The target is a YqcC-like domain-containing protein from Paraglaciecola.

Target sequence: MPCSASEVQVLKLLSQLTVALKTAEQWSSSPPSLWAMQSELPFACDRLGFAQWLQFIFIPKMNELLQEEKPLPTRMALMPMALEWAKEYTTGQPTREPVLEVLAQIDLQFSGAE

Starting antibody Fv, with heavy chain (HC) and light chain (LC) each numbered sequentially: VH: EVQLVESGGGLVQPKGSLKLSCAASGFTFSDYAMNWVRQAPGKGLEWVARIRSKAFSYVTYYADSVKDRFTISRDDSQSMLYLQMNNLKTEDTAMYYCVRQSYSYWGQGTSVTVSS VL: DIQMTQSPASLSASVGETVTITCRASGNVYDRLAWFQQKQGKSPQLLVYNADVLQDGVPSRFSGSGSGTQYSLKINSLQPEDFGSYYCQHSFLKVRTFGGGTKLEIK

The two are predicted to dock like this:
Amino acid sequence: MPCSASEVQVLKLLSQLTVALKTAEQWSSSPPSLWAMQSELPFACDRLGFAQWLQFIFIPKMNELLQEEKPLPTRMALMPMALEWAKEYTTGQPTREPVLEVLAQIDLQFSGAE
Amino acid sequence: EVQLVESGGGLVQPKGSLKLSCAASGFTFSDYAMNWVRQAPGKGLEWVARIRSKAFSYVTYYADSVKDRFTISRDDSQSMLYLQMNNLKTEDTAMYYCVRQSYSYWGQGTSVTVSS
Amino acid sequence: DIQMTQSPASLSASVGETVTITCRASGNVYDRLAWFQQKQGKSPQLLVYNADVLQDGVPSRFSGSGSGTQYSLKINSLQPEDFGSYYCQHSFLKVRTFGGGTKLEIK
């Protein structure tokens, strides 16, 4: 079971992820449609972009688990999708590297050696 | 429907003891951390104690003002939360609320008065 | 423990006005900040959690904001049913701390 130190680190990383997404201009002002929020595919890949999935599904779900003091997932692998998402970068946008750095740290928290 | 019903409040003398109970229903009690929050008459809210769920080994935390005098406990088989209050002081006079984590469900409270 | 300093302690406003209540934490609480409303003689009710997430059933005229050590609750277009006391609370780390409260009176 995660200890309070592990929960504290995840809280900090979710806050850093939020800041990083906003700084990269990847934080939407409006939620997706109700239909899009109901995707059953991994990362909602049929209905949401990866940044939208982070903002509207991943971060809220993780925060809900932490708020309710429910067990966190025991394994997580965000980086493969994050690297594909980073290939969508276009000249003139803020760099996405700070988002990737935070996501790598999140994956490390859930890599199994606890 | 989630319900939290406190009981066991009353009038008690300083240095006395009292045990509060909270009966929970409408949810899987064993999955949730539980809290006690109190409010002295005319005053603000004060968190008192919390006990984590079975998944977190029932770890407990206390406000400094009640540490070593109060004991939070739970019985998951009966969906009951408890607060054992020992060595009571007049400043413990308050309405005591049973609260489910994450604070979206509160009981109606039970009143404790510590007075000679 | 992280202390919460809530201001103002009391506030009078007219229906239709916009009001803002603030909380300052003595240390970073990483957005683990909630706002509660308490009407006289009633149990508190959660309005906002995680700094800016509105609880289900709460009117959209309520909003939370802030980060780090500074947080605010804003009530747009104040209604008669909004009078009462308001409390912030952090839920970071092992303990919980409420702010001292703000009594909102409708003129």

All structures and effects on binding described here come from computational prediction, not from experiment.

## Step 1: HC R52L

In the starting design, the first incumbent, HC R52 of CDR-H2 forms salt bridges with target E7 and E69. Its replacement with leucine is predicted to be severely damaging, and the incumbent stays.

The variant cannot be placed reliably on the target, so its contacts are unknown. Leucine is shorter and uncharged, and the likely cost is the loss of a positive group that ties together two acids far apart in the target's sequence.

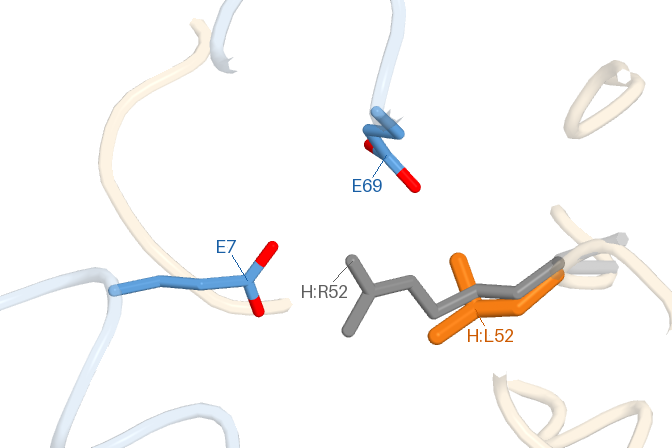
HC R52L laid onto the earlier design's pose, with the old side chain in gray, the new one in orange, and target E7 and E69 in blue. The close-ups each come from a single predicted structure, whose polar contacts are dashed; the text follows the consensus of the predictions, so the two can differ.

## Step 2: HC F56W

HC F56, also in CDR-H2, rests against the target loop formed by E69, K70 and P71. With tryptophan here, predicted binding is weaker, so phenylalanine remains.

The new ring touches target E7 and E69 and hydrogen-bonds to the E69 backbone, but it leaves K70 and P71. The larger ring system probably fits this loop less well, and an added hydrogen bond does not make up for that.

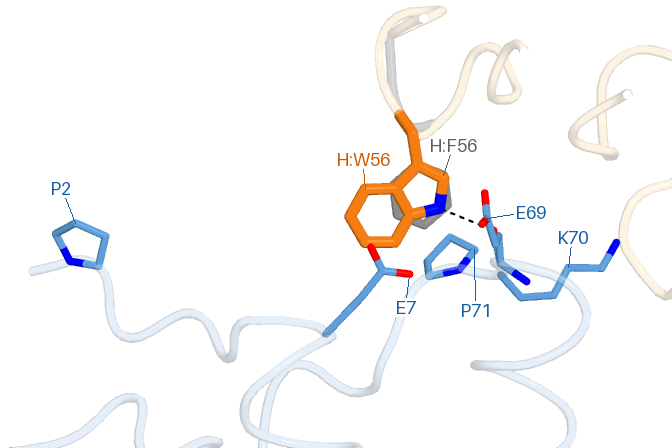
HC F56W with target P2, E7, E69, K70 and P71.

## Step 3: LC N50G

LC N50 in CDR-L2 only grazes target N63 and Q67. Removing its side chain is predicted to be tolerated, with no clear gain, and the incumbent is unchanged.

Glycine keeps a faint contact with target Q67. Elsewhere, HC Y32 gains a hydrogen bond to target K70 and LC R32 settles against Q67. The asparagine seems too peripheral to contribute much.

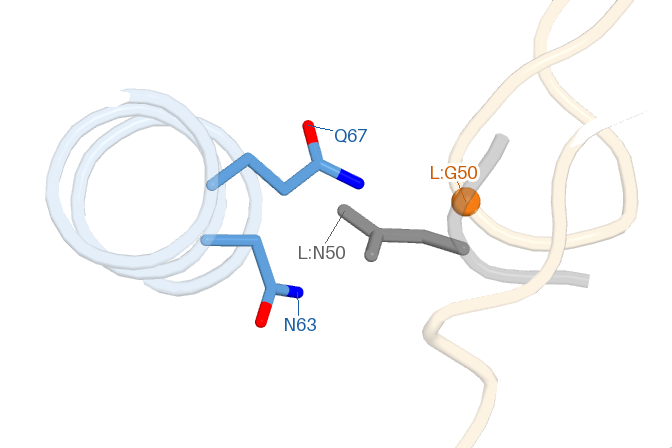
LC N50G with target N63 and Q67.

## Step 4: HC F56Y

This replacement adds a hydroxyl to the HC ring that lies on target E69, K70 and P71. The variant is level with the incumbent by the score and is not adopted.

Tyrosine gives up target P71 but keeps E69 and K70, reaches C3 and E7, and hydrogen-bonds to the K70 backbone. LC R32 also meets target Q67. Preserving the six-membered aromatic ring may be what lets tyrosine stand in for phenylalanine.

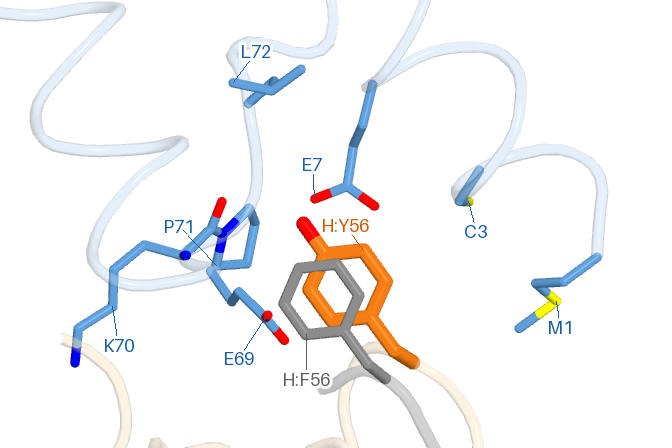
HC F56Y with nearby target residues, including C3, E7, E69, K70 and P71.

## Step 5: HC F56L

Leucine offers target E69, K70 and P71 a branched aliphatic group in place of the HC F56 ring. It is inferior by the score and is dropped.

Leucine touches the same loop residues, and LC Y30 even gains contact with target S15, so the contacts alone do not explain the decline. Taken together, the replacements here suggest that the loop prefers a flat ring about the size of phenylalanine.

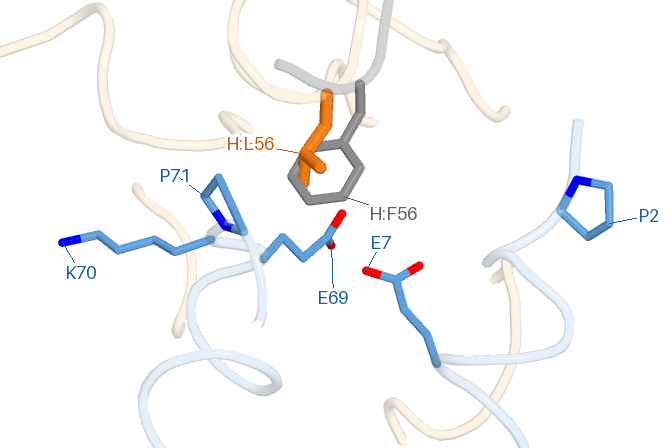
HC F56L with target P2, E7, E69, K70 and P71.

## Step 6: HC Q101H

HC Q101 in CDR-H3 hydrogen-bonds to the backbone of target Q67 and lies against E68 and E69. Histidine is predicted to be damaging, and the incumbent holds.

The imidazole touches and hydrogen-bonds to target E69, but no longer engages Q67 or E68. A rigid ring may be the wrong shape to sit against both glutamates where the target's helix gives way to a loop.

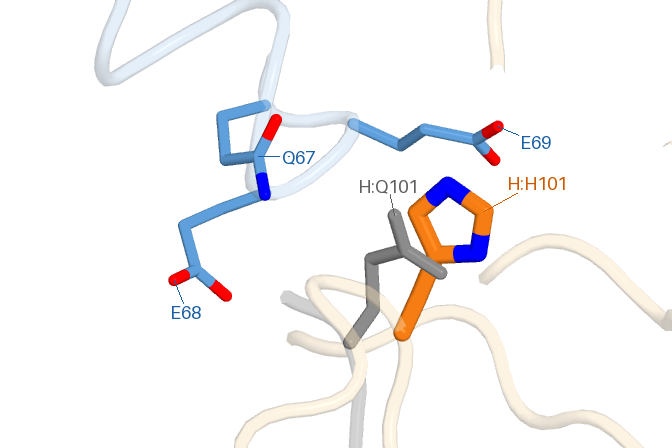
HC Q101H with target Q67, E68 and E69.

## Step 7: LC K94T

LC K94 belongs to CDR-L3 but makes no lasting contact with the target. Predicted binding is essentially unchanged with threonine, which is not carried forward.

Threonine does not engage the target either. Even on a partner with many acidic residues, removing a positive charge appears to matter little when that charge is not paired with one of them.

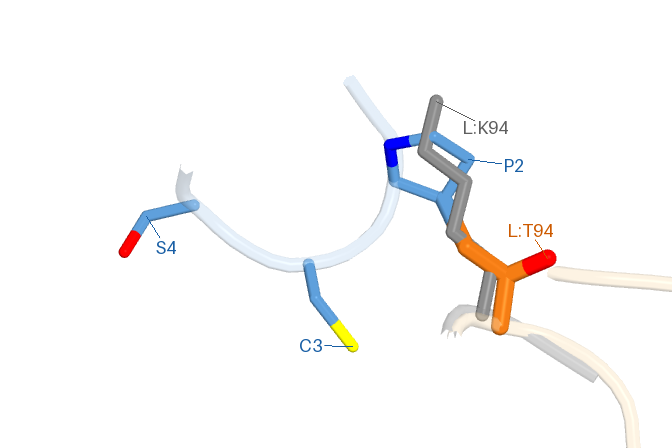
LC K94T with target P2, C3 and S4.

## Step 8: HC S104R

HC S104 in CDR-H3 has no consistent contact with the target. Its replacement with arginine is predicted to be advantageous, and this variant becomes the incumbent.

The arginine forms salt bridges with target E64 and E68, while LC Y30 picks up a contact with target S15. Glutamates four residues apart lie on the same face of a helix, where one long, positively charged side chain can reach both. Serine is too short and neutral to do this, which probably explains the gain.

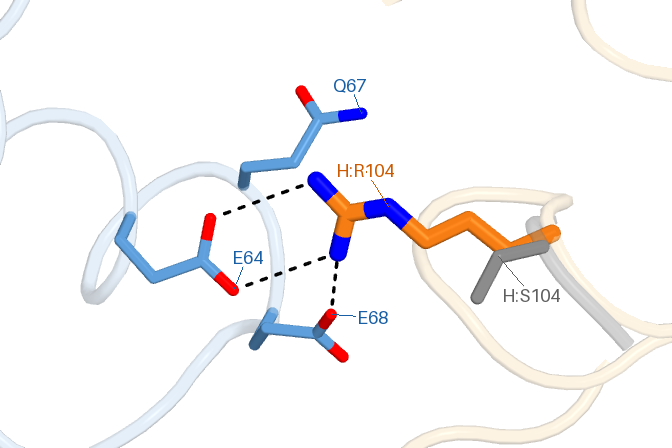
HC S104R with target E64, Q67 and E68.

## Step 9: LC R96K

LC R96 in CDR-L3 forms a salt bridge with target E69. Tried on the incumbent that now carries HC R104, lysine is predicted to be tolerated but no better, so arginine stays.

Lysine preserves the salt bridge. HC Y32 gains a hydrogen bond to target K70 and HC R50 presses against E69, while LC Y49 loses Q67. The positive charge seems to matter more here than the group that carries it.

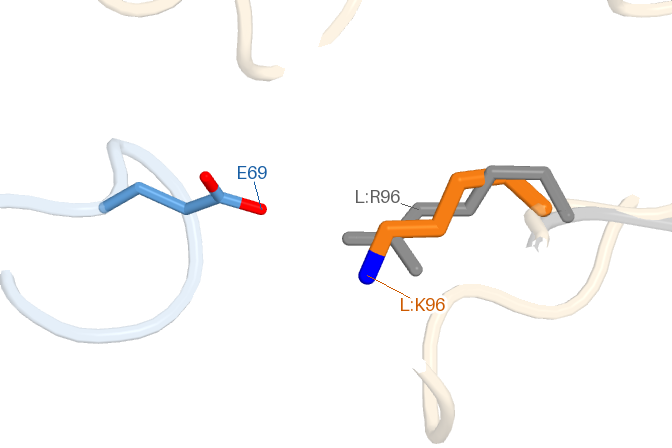
LC R96K with target E69.

## Step 10: LC Y49T

LC Y49 is a framework residue that leans on target Q67. The smaller threonine comes out about even by the score, leaving the incumbent in place.

Threonine hardly reaches target Q67, but LC R32 moves against that residue and may compensate. HC R104 also loses its salt bridge to target E68 without an evident penalty, so that bridge may not be essential by itself.

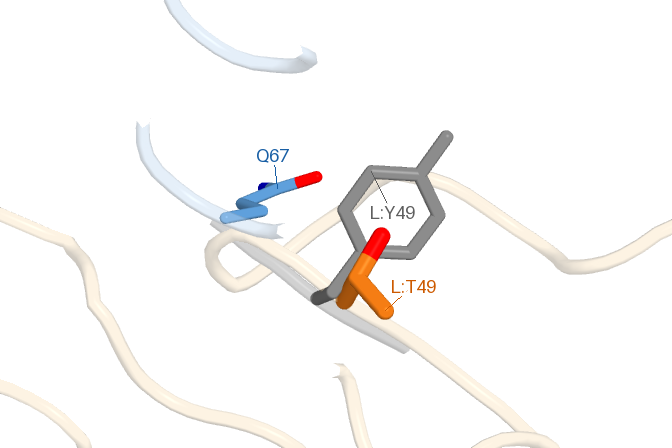
LC Y49T with target Q67.

## Step 11: LC Y30E

LC Y30 in CDR-L1 lies on K12 and S15 of the target's first helix. With glutamate, predicted binding is neither stronger nor weaker, and tyrosine is retained.

The glutamate touches target L11 and K12, but forms no salt bridge with the lysine. HC Y32 gains contact with target E68 and a hydrogen bond to K70, while LC F92 loses K12. Placing opposite charges near each other does not ensure that they pair.

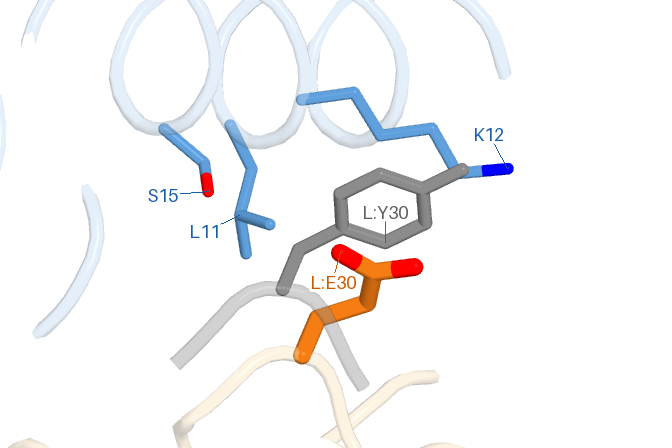
LC Y30E with target L11, K12 and S15.

## Step 12: HC S102W

HC S102 in CDR-H3 sits against target Q67 and E68 and hydrogen-bonds to E68. Tryptophan makes predicted binding much weaker and is rejected.

The indole touches only target Q67. The HC R104 salt bridge to E68 disappears too, as do the contacts of LC Y30 with target S15 and LC F92 with K12. Each of those secondary losses has occurred in a tolerated variant, so the likelier cause is local: a bulky ring crowds a close-fitting site and removes the serine's hydrogen bond.

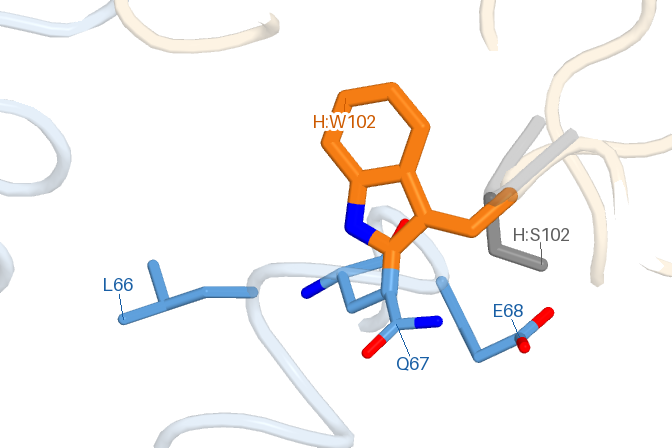
HC S102W with target L66, Q67 and E68.

## Step 13: LC Y30H

Histidine puts a smaller ring in place of LC Y30, which touches target K12 and S15. The replacement is predicted to be neutral, and the incumbent stands.

Histidine keeps the contact with target K12 and lets go of S15. Since glutamate behaves similarly, this position seems to accept varied chemistry, and the S15 contact looks dispensable.

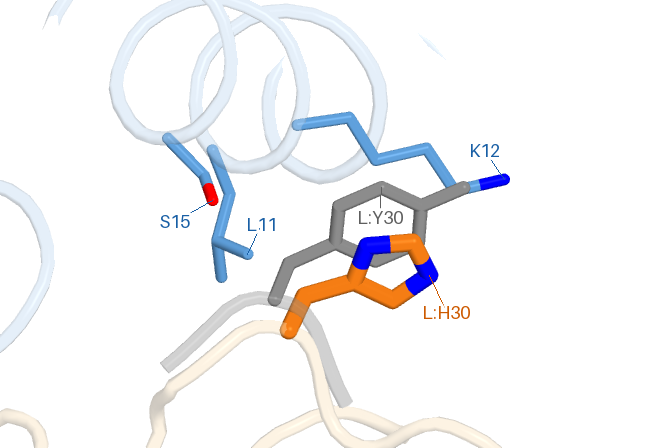
LC Y30H with target L11, K12 and S15.

## Step 14: LC N50Q

Glutamine lengthens LC N50, which just brushes target N63 and Q67, by a methylene group. The score does not separate this variant from the incumbent, so asparagine stays.

The longer side chain makes firmer contact with target N63. HC Y32 gains a hydrogen bond to target K70, and LC F92 loses K12. Neither removing nor extending this side chain matters much, as expected at the rim of an interface.

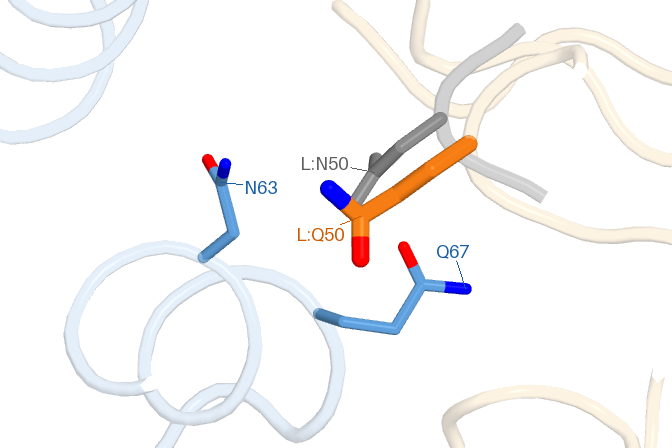
LC N50Q with target N63 and Q67.

## Step 15: LC F92Y

LC F92 in CDR-L3 covers target V8, L11 and K12. Adding a hydroxyl is predicted to be tolerated, though without benefit, and the replacement is set aside.

Tyrosine holds on to target L11 alone. An aromatic ring against this leucine may supply most of the useful hydrophobic contact, with V8 and K12 adding little.

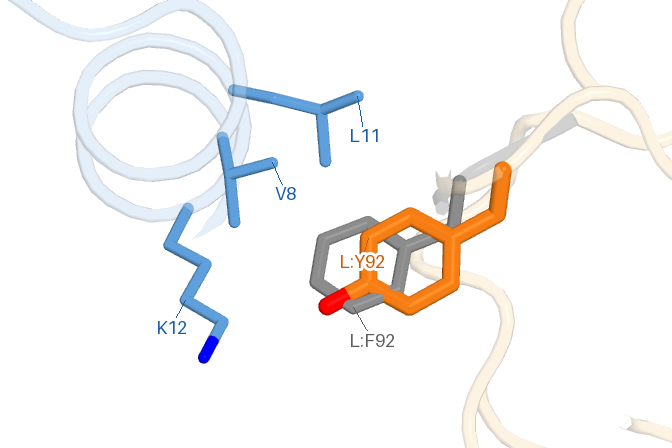
LC F92Y with target V8, L11 and K12.

## Step 16: HC Q101V

Valine substitutes a short, nonpolar side chain for HC Q101, which hydrogen-bonds to the target Q67 backbone and touches E68 and E69. The variant is superior by the score and takes over as the incumbent, keeping HC R104.

Valine gives up the hydrogen bond but, unlike histidine, stays against both glutamates. The backbone of HC D31 gains a hydrogen bond to target K70, while HC A33 loses contact with E69. A compact side chain may fit the glutamates' methylene groups well and let neighboring loops settle. Shape appears to count for more here than hydrogen bonding.

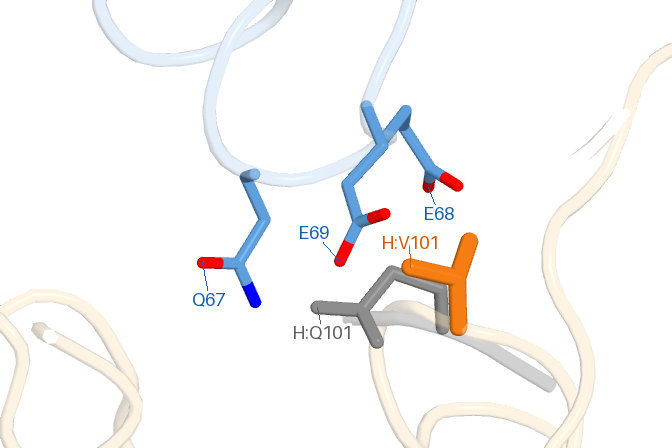
HC Q101V with target Q67, E68 and E69.

## Step 17: LC V53K

LC V53 in CDR-L2 has no persistent contact with the target. Lysine leaves predicted binding much as it is and is not kept.

The lysine finds no partner on the target either. Added positive charge seems to help only where it can reach an acidic side chain.

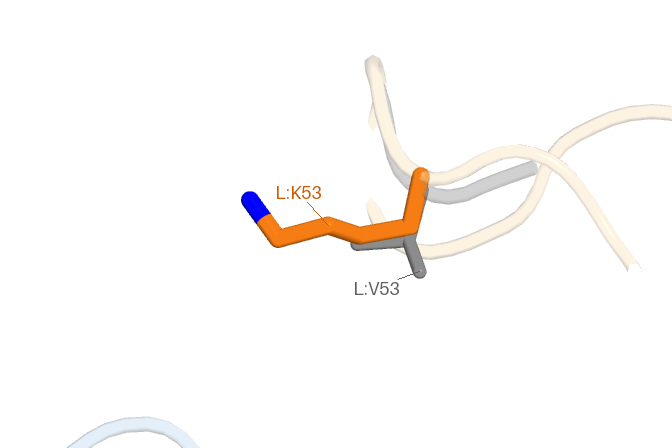
LC V53K, with no target residue close enough to be drawn.

## The resulting design

The best design carries HC S104R and HC Q101V, both in CDR-H3. Its predicted binding is stronger than that of the starting design, and the modelled interface is moderately confident.

Its sequence: VH: EVQLVESGGGLVQPKGSLKLSCAASGFTFSDYAMNWVRQAPGKGLEWVARIRSKAFSYVTYYADSVKDRFTISRDDSQSMLYLQMNNLKTEDTAMYYCVRVSYRYWGQGTSVTVSS VL: DIQMTQSPASLSASVGETVTITCRASGNVYDRLAWFQQKQGKSPQLLVYNADVLQDGVPSRFSGSGSGTQYSLKINSLQPEDFGSYYCQHSFLKVRTFGGGTKLEIK

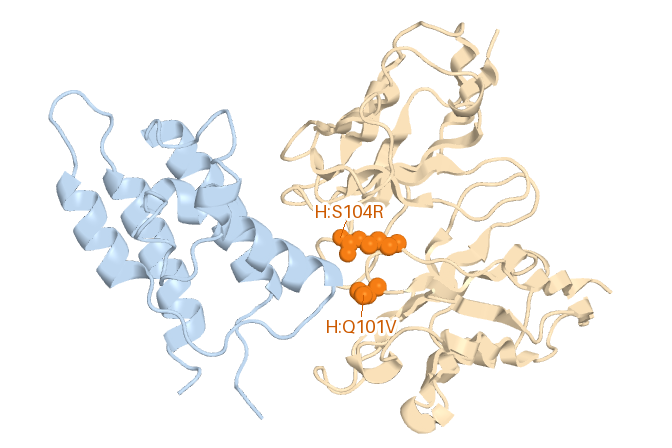
The final complex, with the target in pale blue, the binder in pale orange, and side chains that differ from the start as orange spheres.

## What the target asks of a binder

The predictions favor positive charges placed directly against the target's glutamates. Target E69 is central, forming salt bridges with HC R50, HC R52 and LC R96. HC R52 also reaches target E7, and HC R104 engages E64 and E68. Lysine serves as well as arginine at LC 96.

Around these charges, the predictions favor a close fit: compact valine at HC 101, small polar serine at HC 102, and phenylalanine or tyrosine at HC 56 against the target loop that includes E69 and K70. An aromatic ring at LC 92 covers target L11. LC positions 30, 49, 50, 53 and 94 accept the replacements tried without gaining from them.

The predictions argue most strongly against trading the charge at HC 52 for leucine or putting a bulky ring at HC 102. They also disfavor histidine at HC 101 and tryptophan or leucine at HC 56. An extra hydrogen bond or charge is expected to help little unless the side chain also fits its site.